**Client:** My target is a bacterial CheW-like domain-containing protein: MPRAVICLHGGNRYAIPLSAVRRVTEMSYVSRVPRAPPSLLGIMNTQGRVACLVDLGPLVGLKARPARPEGKVVMLQRARGEVGIYVSEVAGIADLPAEARDLPERQGAAHAQVDSAEGPVKLIDPEQLQRAIDNLVEA

My starting nanobody is: EVQLVESGGGLVQPGRSLTLSCAASGFTSSINYMGWYRQAPGKQRELVAAIQKGKTYYADSVKGRFTISRDNAKNSIYLQMNSLRPEDTALYYCAAVNLKYLEAYWGQGTQVTVSS

Predicted starting complex, target first:
Amino acid sequence: MPRAVICLHGGNRYAIPLSAVRRVTEMSYVSRVPRAPPSLLGIMNTQGRVACLVDLGPLVGLKARPARPEGKVVMLQRARGEVGIYVSEVAGIADLPAEARDLPERQGAAHAQVDSAEGPVKLIDPEQLQRAIDNLVEA
Amino acid sequence: EVQLVESGGGLVQPGRSLTLSCAASGFTSSINYMGWYRQAPGKQRELVAAIQKGKTYYADSVKGRFTISRDNAKNSIYLQMNSLRPEDTALYYCAAVNLKYLEAYWGQGTQVTVSS
């Protein structure tokens, strides 16, 4: 029974496994990094540390969009670096059904989906998510 | 871990020049972005100038007056600020990003005050 953080972004619902999440926090001021890949929104201070803020959109096959101040940041569990994932909203934490169906086309780190009372939820593969983040500069 | 130390700030009259320096130390070999940001009282921290792989960027408000440069041997960047104006008054911060590991760093800042 994987537990996950349920996020809203780009008109879709995404589940990020709780094992990949350190915490959810509010947006803070984001300083731009010019010529960075589109998914790197910038750098921000969080609880006295400096983090890179990455838009979930390009990591799941959507176009990057400017961050809004009412968005949320999903801080990831990482061995190195402080990285937060920008999403439009966090709906909460939920237990996911064991049964999921593959997406018809691969959408970056989103690989499958489940049905829910609030509509389909796309499942994020945590290893694919971390790999996509690690490859931002190489692409 | 990377540490950034800014220097060169001060009080100057309008029209004068200053050179800011930022020395990076620690694991600097994979730092591929460095830049200068500034924060005036009551305002947000804004990008002033940056350098990445030899390419430079300048905010419109400083273009033609400020020049960023990098000394790779000393792991340092510089900001030559000419024709200073009162609106350039701010705390100036150096930033560095290791884009490979998404590690970002700030210095503690150096104050520039342009006033008669």
């Amino acid at each position: 029974m994987p537990r996950a953080v349920i996020c809203l972004h780009g008109g879709n619902r995404y589940a990020i496994p709780l094992s990949a999440v350190r915490r959810v926090t509010e947006m803070s001021y984001v300083s731009r990094v010019p010529r960075a890949p589109p998914s790197l929104l910038g750098i921000m201070n969080t609880q006295g540390r400096v983090a890179c803020l990455v838009d979930l959109g390009p990591l799941v096959g959507l176009k990057a969009r400017p961050a809004r101040p009412e968005g949320k940041v999903v801080m990831l569990q990482r061995a190195r670096g402080e990285v937060g994932i920008y999403v439009s909203e966090v709906a909460g934490i939920a237990d996911l059904p064991a049964e999921a169906r593959d997406l018809p086309e691969r959408q970056g780190a989103a690989h499958a989906q489940v049905d829910s009372a609030e509509g389909p939820v796309k499942l994020i593969d945590p290893e694919q998510l971390q790999r996509a983040i690690d490859n931002l500069v190489e692409a | 871990e990377v540490q950034l130390v800014e220097s060169g700030g001060g009080l100057v009259q309008p029209g004068r020049s200053l050179t800011l320096s930022c020395a990076a130390s620690g694991f600097t070999s994979s730092i591929n972005y460095m830049g200068w940001y500034r924060q005036a009282p009551g305002k947000q921290r804004e990008l002033v100038a940056a350098i990445q792989k030899g390419k430079t960027y300048y905010a419109d408000s400083v273009k033609g007056r400020f020049t960023i440069s990098r000394d790779n041997a000393k792991n340092s960047i510089y900001l030559q600020m000419n024709s200073l104006r009162p609106e350039d008054t701010a705390l100036y911060y150096c930033a560095a990003v290791n884009l490979k590991y998404l590690e970002a760093y700030w210095g503690q800042g150096t104050q520039v005050t342009v006033s008669s």

How does it sit?

**Consultant:** Every structure and outcome here comes from a prediction model, with no binding measured. Numbering runs sequentially along each chain, not by an antibody scheme. The nanobody's framework, CDR1 and CDR2 lie along the target's loop from Y29 to R35. Framework W106 rests on the target's strand residues I43 and V50, while CDR3 reaches target C52, R80, V83, I133 and V137.

**Client:** How would binding shift with Y to V at position 33?

**Consultant:** It would probably strengthen, so this mutant becomes the current lead. In CDR1, tyrosine touches the target's V33 and P34; valine keeps only the first. Binder R45 gains a backbone hydrogen bond to target S31, while binder T56 loses one to target R35. The smaller residue may let the nanobody settle differently.

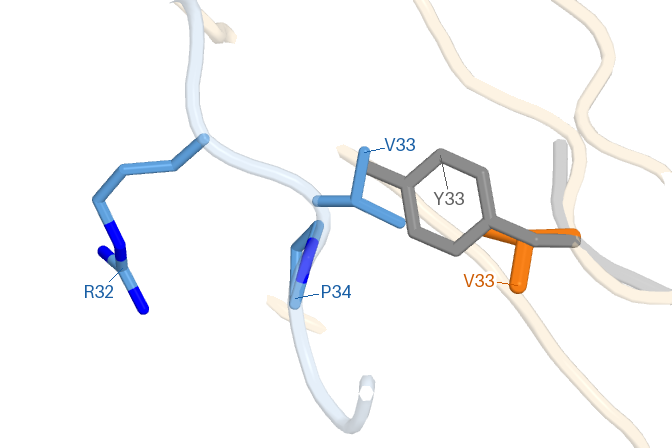
Y to V at position 33, with the old side chain gray, the new one orange, and target R32, V33 and P34 blue. Dashes in these pictures mark polar contacts in a single prediction; the text counts only contacts that most of the models share.

**Client:** Is complex formation favoured by Y to W at position 101?

**Consultant:** It is predicted to be essentially unaffected, and the lead stays. Either ring at this CDR3 position leans on target R80, so the larger one finds no new partner.

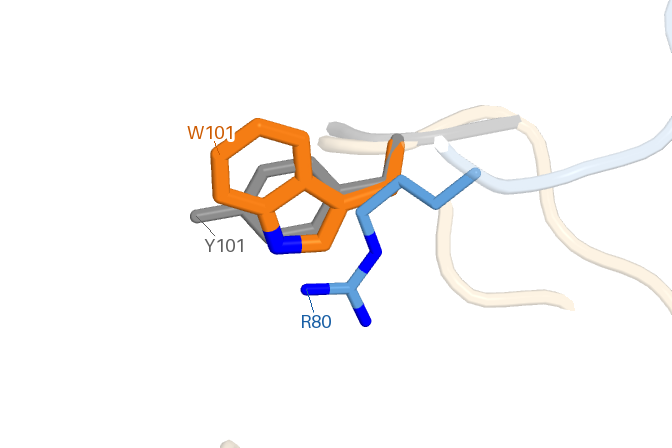
Y to W at position 101, beside target R80.

**Client:** Does Y to G at position 101 enhance affinity over the current lead?

**Consultant:** Yes, predicted affinity is enhanced, and glycine is carried forward. The ring's contact with target R80 gives way to backbone hydrogen bonds with target R78 and D134. Glycine's flexibility may let the main chain approach more closely.

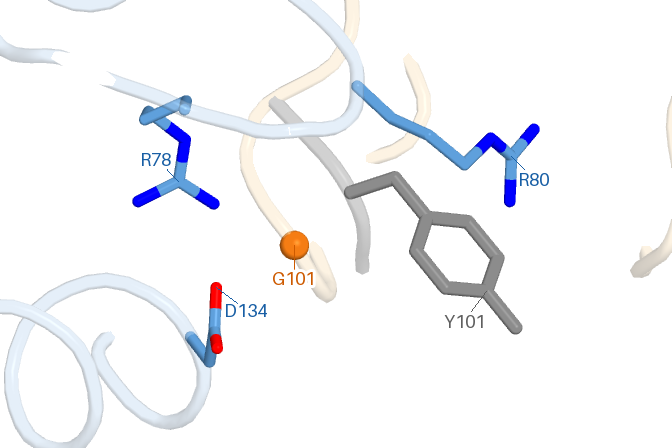
Y to G at position 101, with target R78, R80 and D134.

**Client:** Could L to W at position 102 boost binding?

**Consultant:** No, the model expects reduced binding, so leucine stays. This CDR3 residue nestles among target L40, C52 and I133. Tryptophan keeps these and reaches others, including V54 and L136, but binder G101 loses its bond to target R78. The extra bulk may displace the loop.

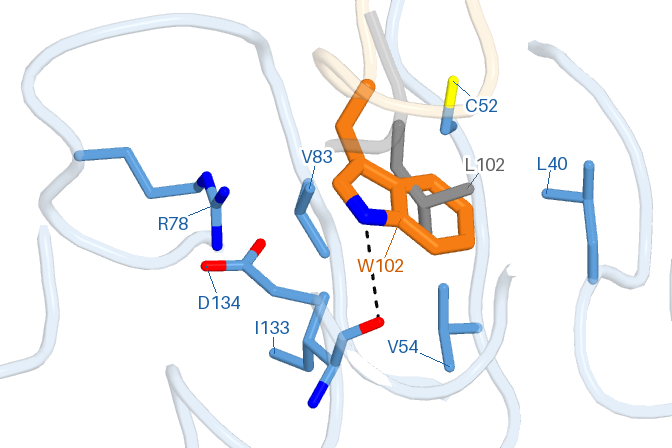
L to W at position 102, among target L40, C52, V54 and I133.

**Client:** Would going back, V to Y at position 33, mature affinity?

**Consultant:** No, computed affinity stays flat, and valine remains. Valine now only grazes target V33, whereas tyrosine lies against both it and target P34. These contacts don't explain the tie.

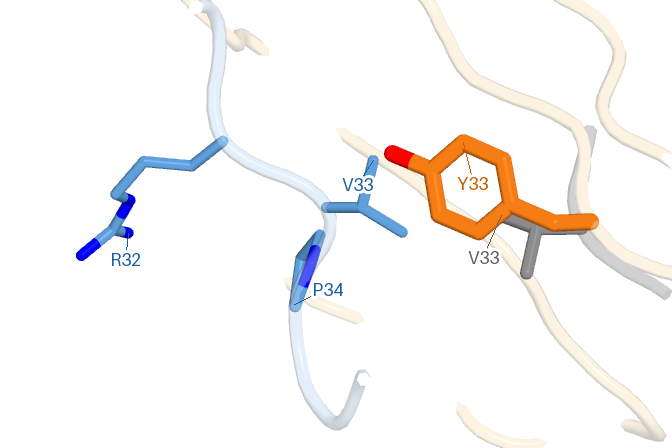
V to Y at position 33, near target R32, V33 and P34.

**Client:** What would L to Y at position 99 do to target engagement?

**Consultant:** Stronger engagement is predicted, making this the current lead. The CDR3 side chain leaves target V137 for P37 and L40. Proline and leucine plausibly offer a good nonpolar surface for an aromatic ring.

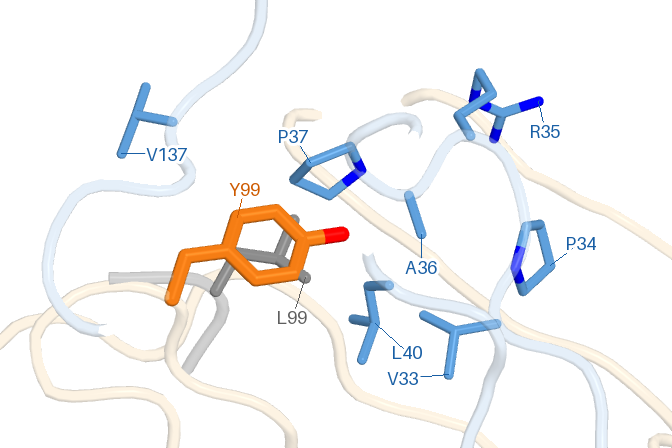
L to Y at position 99, with target P37, L40 and V137.

**Client:** On this lead, how would binding shift with V to Y at position 33?

**Consultant:** It would probably not shift, so valine is kept. Tyrosine again adds target P34, and binder Q52 bonds to target R35's backbone, but binder A50 loses touch with P34. The gains and loss may cancel.

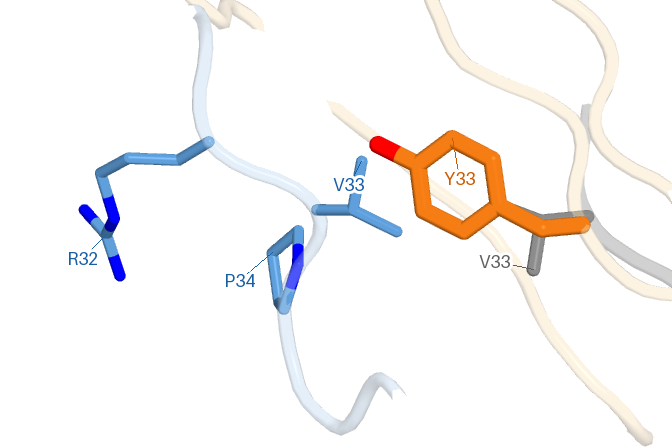
V to Y at position 33, alongside target V33 and P34.

**Client:** Is complex formation favoured or disfavoured by L to Q at position 102?

**Consultant:** Strongly disfavoured in the prediction, so the lead stands. Leucine now touches target L40, C52, V83, I133 and L136. Glutamine gains V54 but loses L40 and V83, and burying its polar amide in this greasy pocket is probably costly.

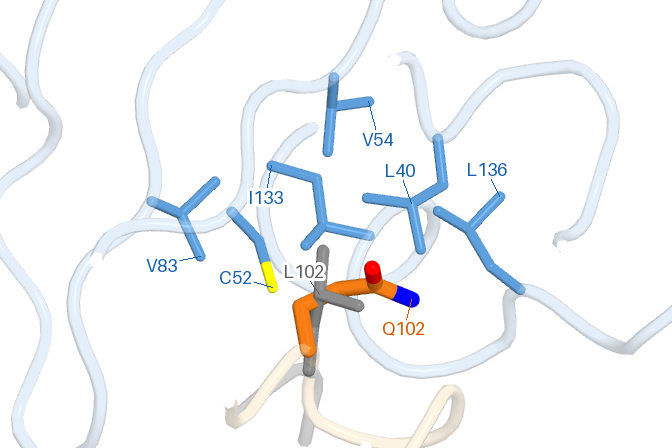
L to Q at position 102, among target L40, C52, V54 and V83.

**Client:** Does the mutant with E to Y at position 103 show enhanced affinity?

**Consultant:** No, modelled affinity is diminished, and glutamate stays. Both residues lie against target R80 from CDR3, but only glutamate forms a salt bridge, which suggests that the charge matters.

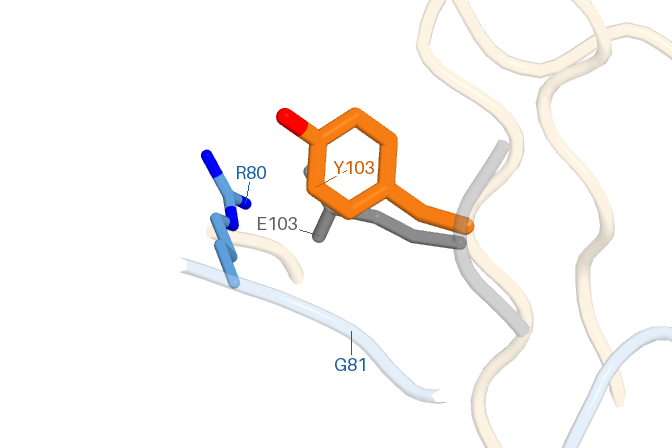
E to Y at position 103, beside target R80 and G81.

**Client:** Could L to I at position 102 boost binding?

**Consultant:** No, predicted binding drops sharply, so leucine is retained. Isoleucine keeps target C52, V83, I133 and L136 but loses L40. It is similarly hydrophobic, so branching nearer the backbone probably spoils the fit.

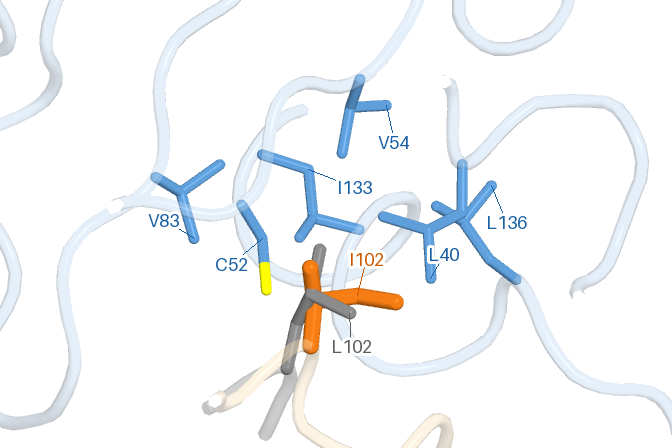
L to I at position 102, among target L40, C52, V83 and I133.

**Client:** Would Y to L at position 57 be an affinity-maturing substitution?

**Consultant:** No, it is expected to erode affinity and is not kept. This CDR2 tyrosine rests on target R32 and P34 and hydrogen-bonds to R32. Leucine holds only P34, so losing the arginine is the likely cost.

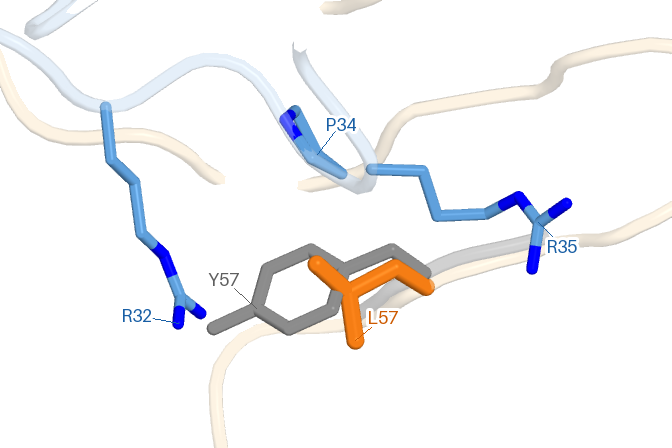
Y to L at position 57, with target R32, P34 and R35.

**Client:** What do you predict for engagement with L to Y at position 102?

**Consultant:** Probably much weaker engagement, leaving the lead unchanged. Tyrosine gains a hydrogen bond to target S39 and touches V54, but gives up V83 and I133. Its long, flat side chain seems poorly matched to the pocket.

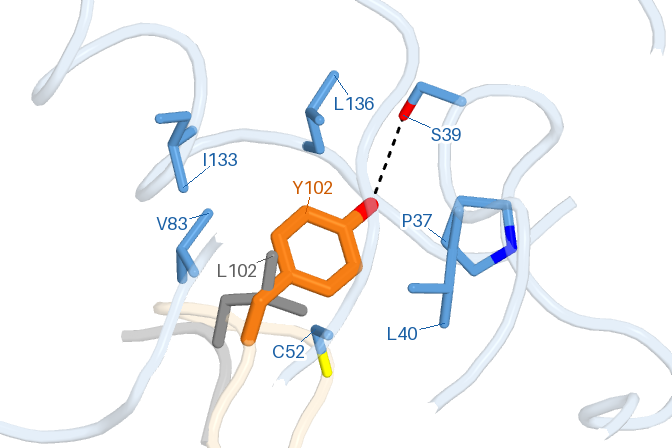
L to Y at position 102, with target S39, L40, V83 and I133.

**Client:** How would binding shift with K to E at position 55?

**Consultant:** It would probably not shift, so lysine stays. In CDR2, lysine only brushes target R35, while glutamate forms a salt bridge with it. Binder N32 also bonds to target E138. The cost of shedding water may offset these polar gains.

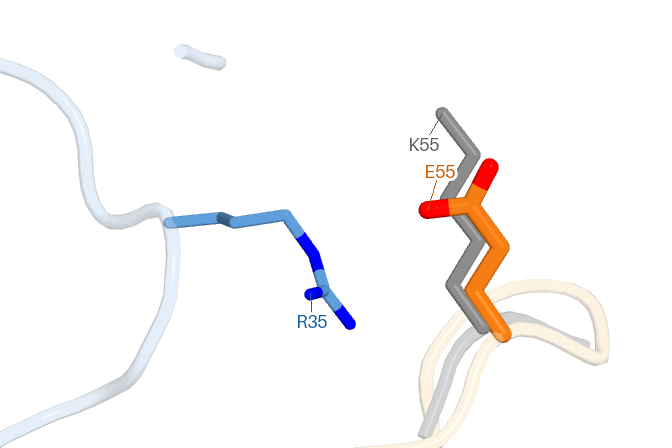
K to E at position 55, beside target R35.

**Client:** Is complex formation favoured by Y to D at position 99?

**Consultant:** It is predicted to be heavily disfavoured, and tyrosine remains. Aspartate abandons target P37 and L40 for V137. A short, charged side chain presumably cannot replace the ring on that nonpolar patch.

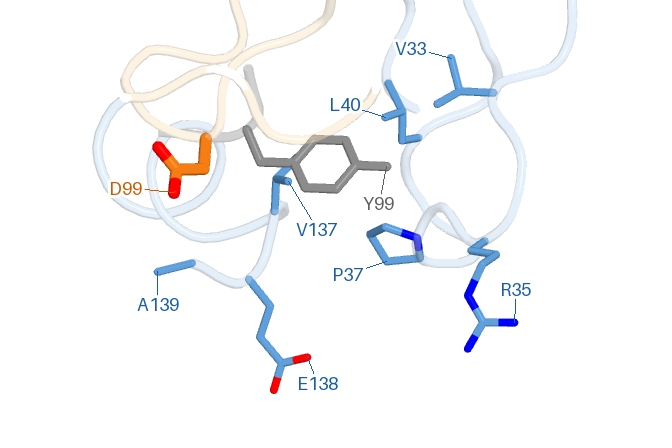
Y to D at position 99, near target P37, L40 and V137.

**Client:** Does Y to R at position 57 enhance affinity over the current lead?

**Consultant:** No, computed affinity is greatly diminished, so the substitution is dropped. Arginine keeps target P34 but replaces the hydrogen bond to target R32 with a nearby like charge. Repulsion may explain why it fares worse than leucine. Binder Y37 and A104 also lose their respective contacts with target I43 and V50.

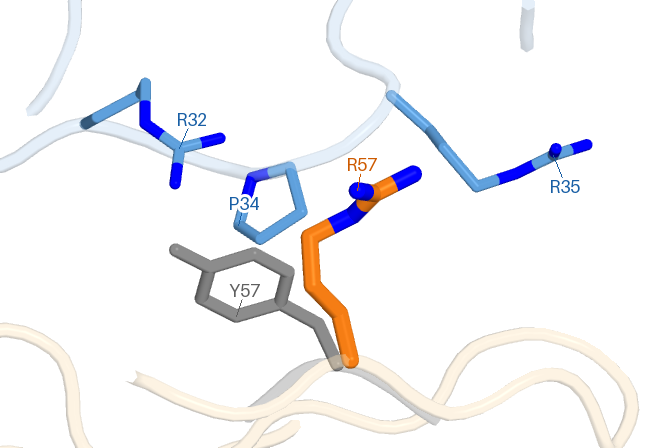
Y to R at position 57, with target R32, P34 and R35.

**Client:** Could T to A at position 56 boost binding?

**Consultant:** No, predicted binding stays level, and threonine is kept. This CDR2 residue hardly reaches target R35, and alanine makes no lasting contact, so little seems to be at stake.

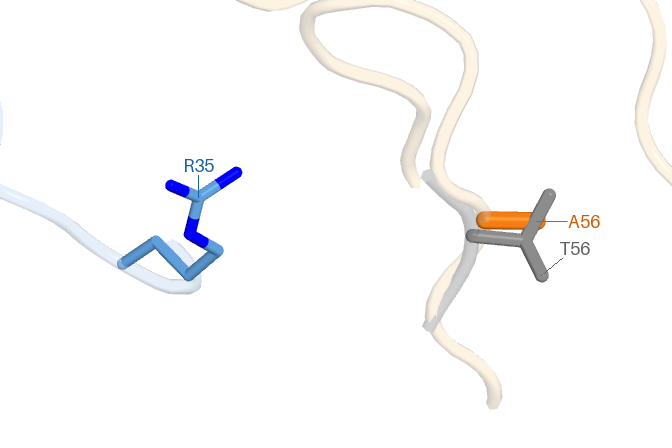
T to A at position 56, near target R35.

**Client:** Which design ranks highest overall?

**Consultant:** The one carrying V33, G101 and Y99: EVQLVESGGGLVQPGRSLTLSCAASGFTSSINVMGWYRQAPGKQRELVAAIQKGKTYYADSVKGRFTISRDNAKNSIYLQMNSLRPEDTALYYCAAVNYKGLEAYWGQGTQVTVSS

It is predicted to bind far better than the start, and its interface is modelled with confidence.

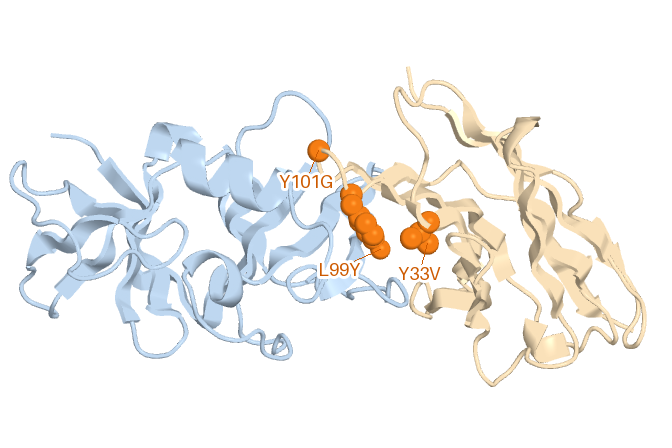
The final complex, with the target pale blue, the binder pale orange and side chains differing from the start as orange spheres.

**Client:** So what does this target want from a binder?

**Consultant:** In CDR3, the predictions favour leucine at 102 for the hydrophobic pocket, tyrosine at 99 against target P37 and L40, glycine at 101 for backbone bonding, and glutamate at 103 opposite target R80. In CDR2, they favour tyrosine at 57 on target R32 and P34. Framework Y37, Q44, R45, L47 and W106 also line the interface, though their roles are untested.

Valine's advantage at binder position 33 appears only in the starting context, and the substitutions at 55 and 56 change little. The predictions argue against bulky, polar or beta-branched replacements at 102, aspartate at 99, tyrosine at 103, and leucine or especially arginine at 57. Matching shape and charge appears to count for more than adding contacts.